# Side-chain changes in a minibinder against a putative acetyltransferase

The starting design was an 89-residue minibinder that rested one strand and one helix against a putative acetyltransferase from Bacillota.

Target sequence: MEETTLTACSAAEIDYIHSKLIEYNKGFIHDDEQFGYAAKDCQGRIAGGIVATRNHQCMTIDYLWVDEEMRGRGIGSKLVAAVENAARQAGCTVVWLNTFDFQAPEFYTKLGYELFGVLDGCMNGHSQRFFRKNLSPPQPVANCMGASPWHQAKEAT

Starting binder: MRRFRARLPSGEEGEVSVDVSARKSVLFESPDVRIGMEKLGDRVRVTRYVRSLGLDAYASFRWDPSEESDDELFRKIERAVRYLLASVQ

Binder strand 6 paired with a target strand, with G54, D56, Y58 and S60 making backbone hydrogen bonds to target K40, A38, G36 and Q34, respectively. From the binder helix, Y83 and S87 reached target F35 and Y37. Salt bridges joined binder R43 and R62 to target D32, and binder D56 to target K40.

All structures and outcomes here are computed predictions, and real binding may differ. Each round changed binder residues in the current lead, initially the starting design.

## Round 1: A59R/A86V

A59R/A86V scored below the current lead. Binder A59 had packed against target F35, and binder A86 against target Q89. The variant could not be placed reliably, so a mismatch between charged arginine and the aromatic patch is only a possibility.

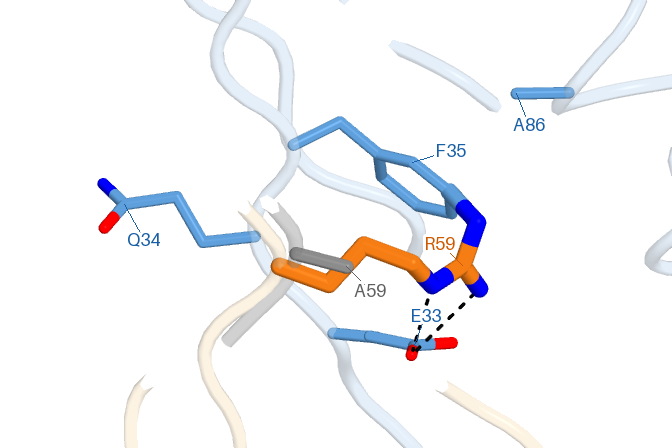
A59R beside target E33, Q34, F35 and A86, with the old side chain gray, the new one orange and target residues blue. Dashes in these pictures mark polar contacts in a single prediction; the text goes by what most predictions agree on, which may be fewer bonds.

## Round 2: D56M/S87Y

With D56M/S87Y, the design scored below the lead. Methionine removed the charge that had paired with target K40, while tyrosine put a large ring where serine had hydrogen-bonded to target Y37. No dependable pose emerged to show which mattered.

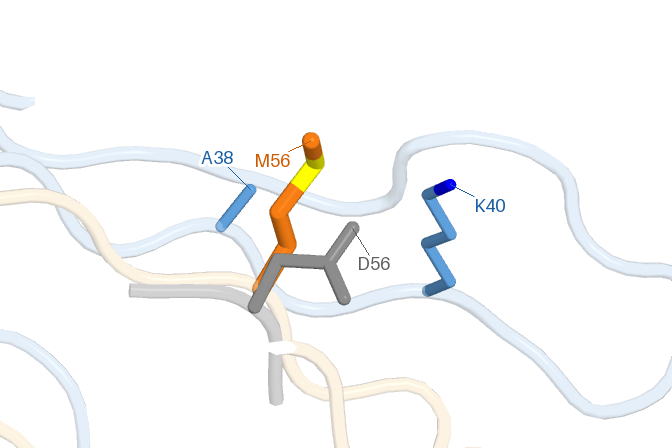
D56M beside target A38 and K40.

## Round 3: D56M/Y58L

D56M/Y58L also scored below the lead. Binder Y58 had lain across target Q34, F35 and G36 and hydrogen-bonded to Q34. Leucine lacks both ring and hydroxyl, but the simultaneous loss of aspartate and an uncertain pose left the cause open.

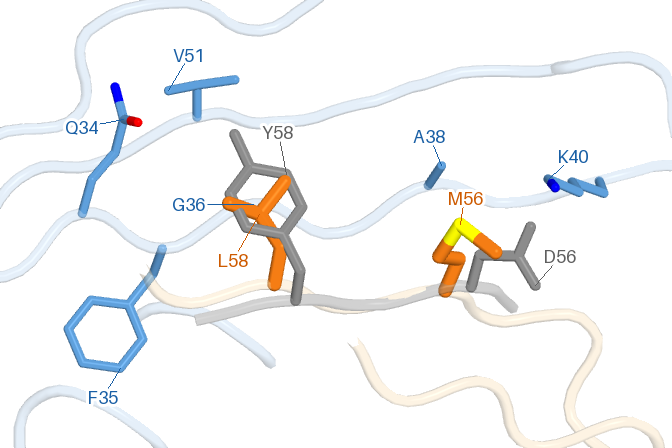
Y58L and D56M along target Q34, F35, G36, A38 and K40.

## Round 4: Y58E/A80R

The Y58E/A80R variant came in below the lead. Glutamate replaced a broad packing surface on the strand with a charge, and arginine replaced a helix alanine that had only grazed target E33. Where the new side chains sat could not be established.

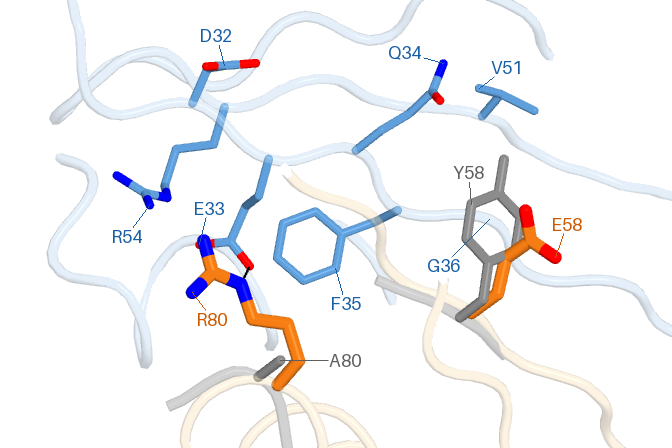
Y58E and A80R near target E33, Q34, F35, G36 and R54.

## Round 5: A57I/Y58W

A57I/Y58W scored below the lead. Binder A57 had rested against target Y37, next to the stretch covered by binder Y58. Enlarging both neighbours may have crowded the paired strands, though there was no trustworthy pose to confirm it.

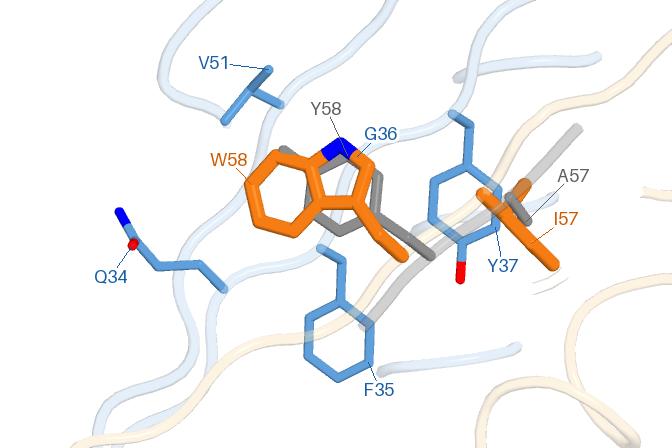
Y58W and A57I beside target Q34, F35, G36 and Y37.

## Round 6: M37S/D56E

Combining M37S/D56E put the design below the lead. Binder M37, in strand 4, had made no steady target contact, so serine might have affected the binder's own packing. Glutamate kept the charge that had met target K40 but lengthened its reach. The resulting placement was uncertain.

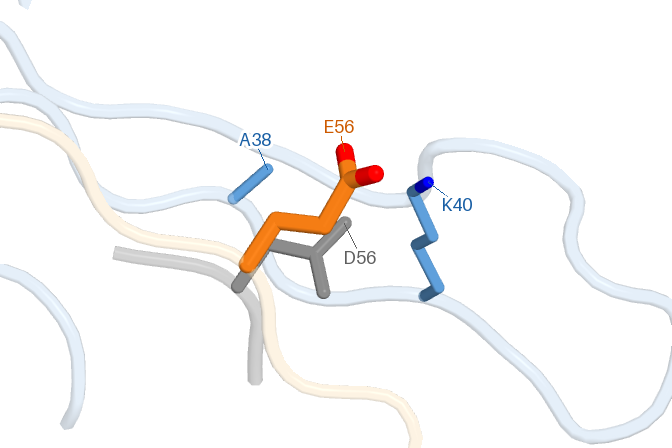
D56E near target A38 and K40.

## Round 7: L55F/Y58H

L55F/Y58H scored below the lead. Binder L55 had packed against target A39, and phenylalanine added bulk there, while histidine offered a smaller, more polar ring than binder Y58. Without a reliable pose, the new contacts remained unknown.

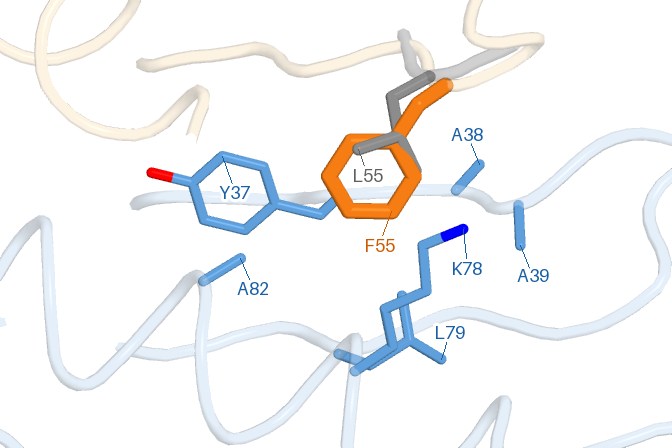
L55F near target Y37, A38, A39 and A82.

## Round 8: D56Y/Y83R

D56Y/Y83R scored about level with the lead and was not kept. Binder Y56 retained the backbone bond to target A38 but lost the packing and salt bridge with K40. Binder R83 still packed against target F35 and A90 and formed a salt bridge with E33, although it lay near the like-charged target R54. Gains and losses may have cancelled.

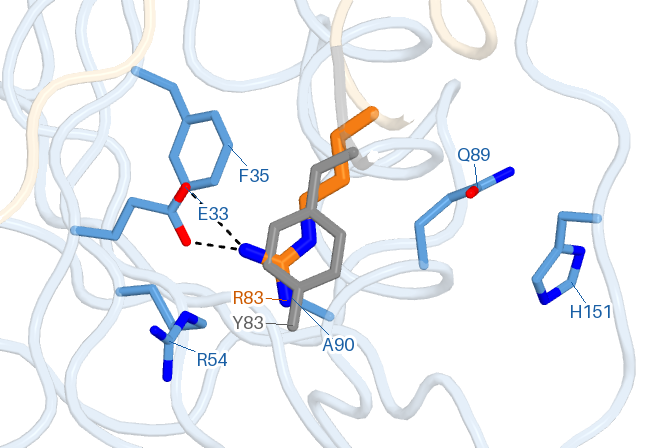
Y83R among target E33, F35, R54, Q89 and A90.

## Round 9: A57I/R79N

The design carrying A57I/R79N scored below the lead. Binder R79 had formed a salt bridge with target D31 while lying near target R54, so asparagine removed both an attraction and a possible repulsion. Isoleucine again enlarged the residue facing target Y37. The pose was too uncertain to explain the result.

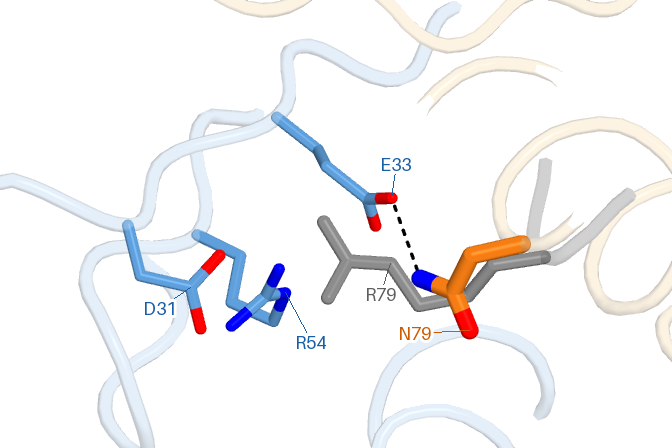
R79N near target D31, E33 and R54.

## Round 10: F28Y/A59L

F28Y/A59L scored above the starting design and became the current lead. Binder L59 packed against target E33 as well as F35, whereas position 28 made no steady target contact before or after. Binder R79 gained a salt bridge with target E33, and binder Y83 lost its packing against target E33 and Q89. Leucine plausibly filled space that alanine had left, but neither change was tested alone.

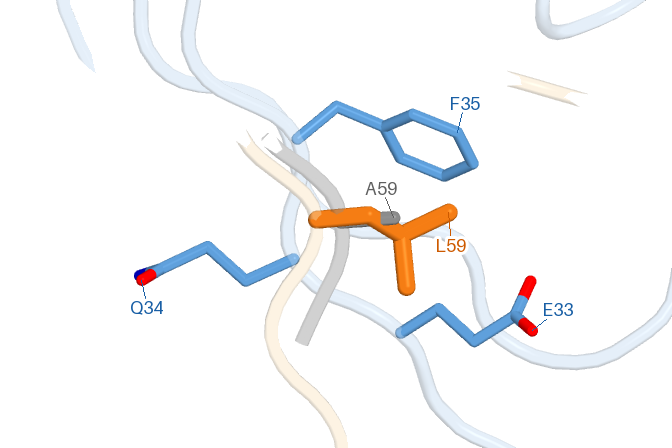
A59L beside target E33, Q34 and F35.

## Round 11: R48M/E67S

With R48M/E67S added, the design scored far above the lead and replaced it. Neither position, in strand 5 and a loop respectively, steadily touched the target before or after. Elsewhere, binder L53 and L55 gained packing against target W150, L55 left target A39, and binder Y83 regained target Q89. The benefit therefore seems indirect, perhaps through a shift in how the binder sat, and cannot be assigned to either change.

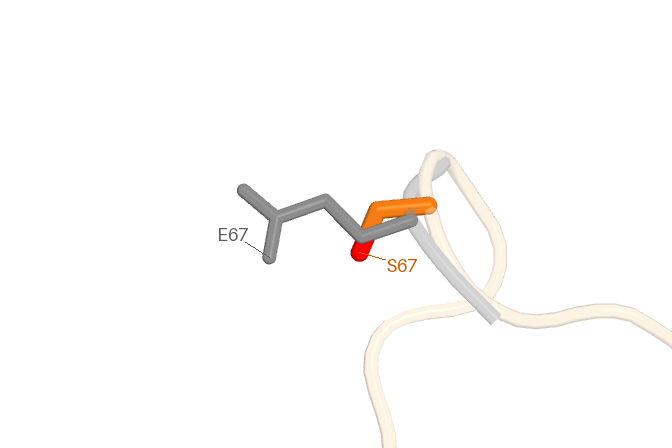
E67S, with the old binder laid onto the new pose and no target residue close enough to draw.

## Round 12: R7F/G54D

R7F/G54D scored about the same as the new lead, which stayed. Binder F7 lost the arginine's faint contact with target V141. Binder D54 kept the backbone bond to target K40 and added packing, but no salt bridge. A hydrogen bond from binder S87 to the backbone of target A82 disappeared without evident net cost.

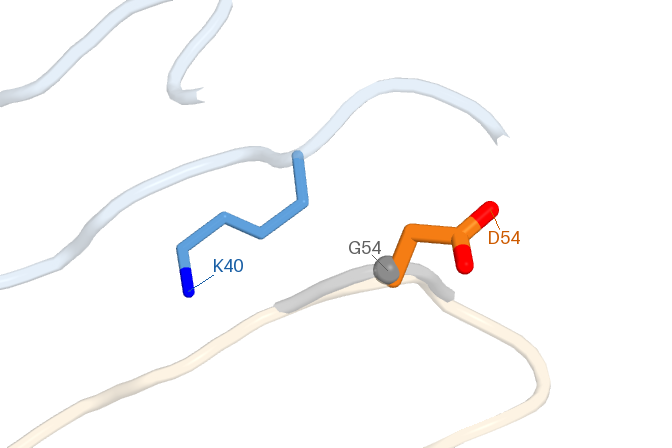
G54D beside target K40.

## Round 13: Y58F/A86R

Y58F/A86R fell far below the lead. Binder F58 preserved the packing and backbone pairing but lost the hydrogen bond to target Q34, while binder R86 still met target Q89. Binder S87 lost its bond and packing with target A82, and binder V88 gained a backbone bond to target S148. The missing hydroxyl, a disturbed helix or both could be responsible.

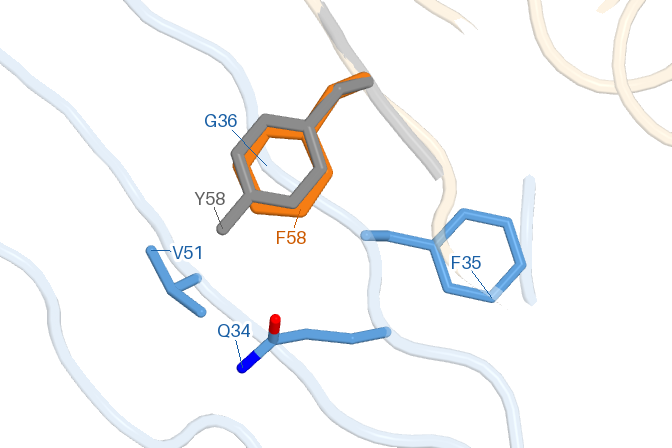
Y58F beside target Q34, F35, G36 and V51.

## Round 14: S60D/A86R

S60D/A86R likewise scored far below the lead. The two positions kept their contacts with target Q34 and Q89, but binder S87 again lost target A82, and binder V88 lost its backbone bond to target H151. The repeated drop casts suspicion on A86R without isolating it.

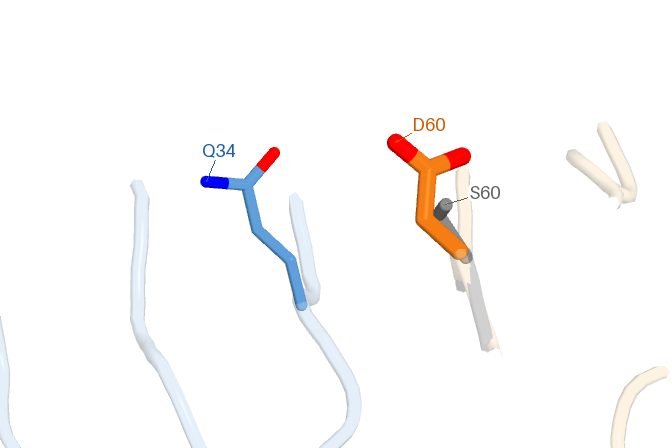
S60D beside target Q34.

## Round 15: L55F/D56P

With L55F/D56P, the design landed far below the lead. Binder F55 kept target Y37 but lost W150. Binder P56 retained a backbone bond to target A38 but could not form the K40 salt bridge, and proline generally suits paired strands poorly. Binder L84 also lost its packing against target Y37, and binder S87 its hydrogen bonds to target Y37 and A82, suggesting a wider disturbance.

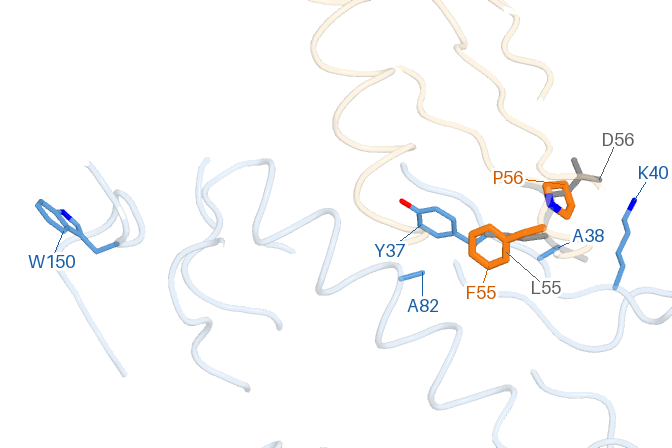
D56P and L55F near target Y37, A38, K40, A82 and W150.

## Round 16: F61N/Y83S

F61N/Y83S scored far below the lead. Binder N61 gained a hydrogen bond and packing with target E33, which phenylalanine had only brushed. However, binder Y83 had covered target F35, Q89 and A90, whereas serine scarcely reached target F35 and A86. The lost packing probably outweighed the new polar contact.

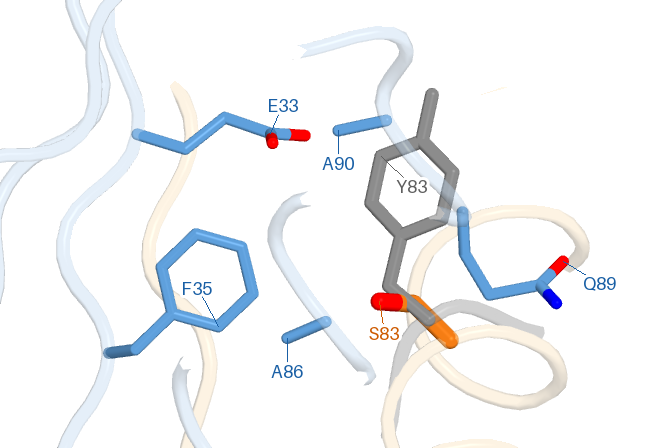
Y83S among target E33, F35, A86, Q89 and A90.

## Round 17: L55F/F61Y

The L55F/F61Y variant scored far below the lead. Binder F55 kept target Y37 but exchanged W150 for A82, whose backbone bond to binder S87 was lost. Binder Y61, like phenylalanine, only skimmed target D32 and E33. Losing the tryptophan contact is a plausible cause, though the added hydroxyl could also have mattered.

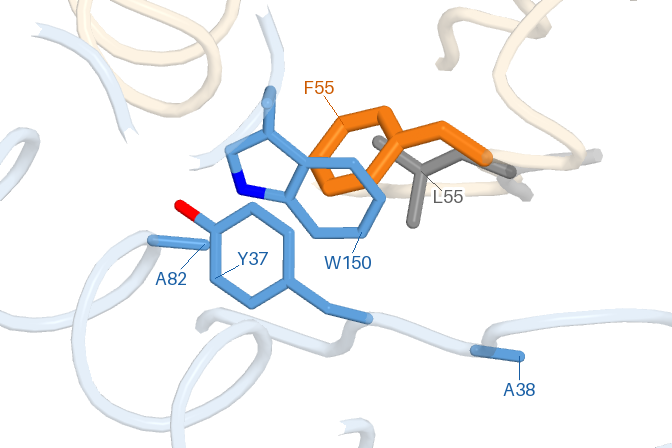
L55F near target Y37, A38, A82 and W150.

## Round 18: L59F/L84A

L59F/L84A came out far below the lead. Binder F59 packed against target F35 and Y37 instead of E33 and F35, while binder A84 no longer reached target Y37. Binder Y58 lost its packing against target F35, and binder S87 its hydrogen bonds to target Y37 and A82. The larger ring apparently did not compensate for the shortened helix residue.

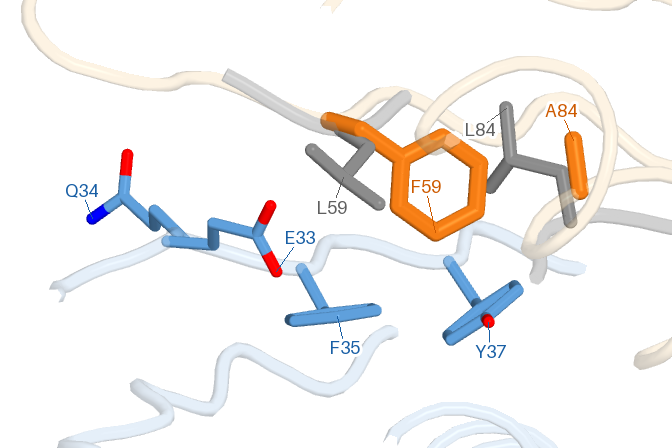
L59F and L84A beside target E33, Q34, F35 and Y37.

## The final design and what the target favors

The best design came from round 11. It carried F28Y/R48M/A59L/E67S and scored far above the start, with a confidently predicted interface.

Final binder: MRRFRARLPSGEEGEVSVDVSARKSVLYESPDVRIGMEKLGDRVRVTMYVRSLGLDAYLSFRWDPSSESDDELFRKIERAVRYLLASVQ

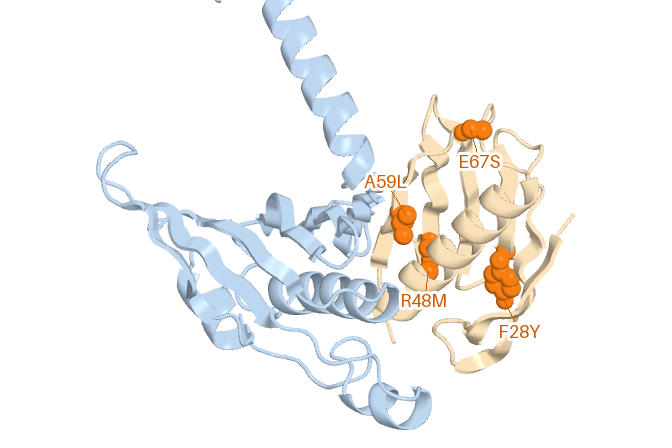
The final complex, with the target pale blue, the binder pale orange and side chains that differ from the start as orange spheres.

The predictions favor a binder strand that pairs through positions 54, 56, 58 and 60 with the target backbone from K40 to Q34. Tyrosine suits binder position 58, supplying both a ring and a hydrogen bond, and every design that replaced it scored lower. Leucines suit 59, against target E33 and F35, and 53 and 55, against target W150, while 57 stayed small. Binder R43 and R62 complement target D32, and binder D56 complements target K40, although one variant held level without that salt bridge.

On the binder helix, the predictions favor a large side chain at 83 over target F35 and A90, with leucine at 84 and serine at 87 against target Y37. Away from the interface, they favor keeping binder M48 and S67 together.

They disfavor designs with phenylalanine at binder position 55, proline at 56, extra bulk at 57 or 86, or shortened side chains at 83 or 84. Because the changes came in pairs, each of these single-position preferences remains an inference.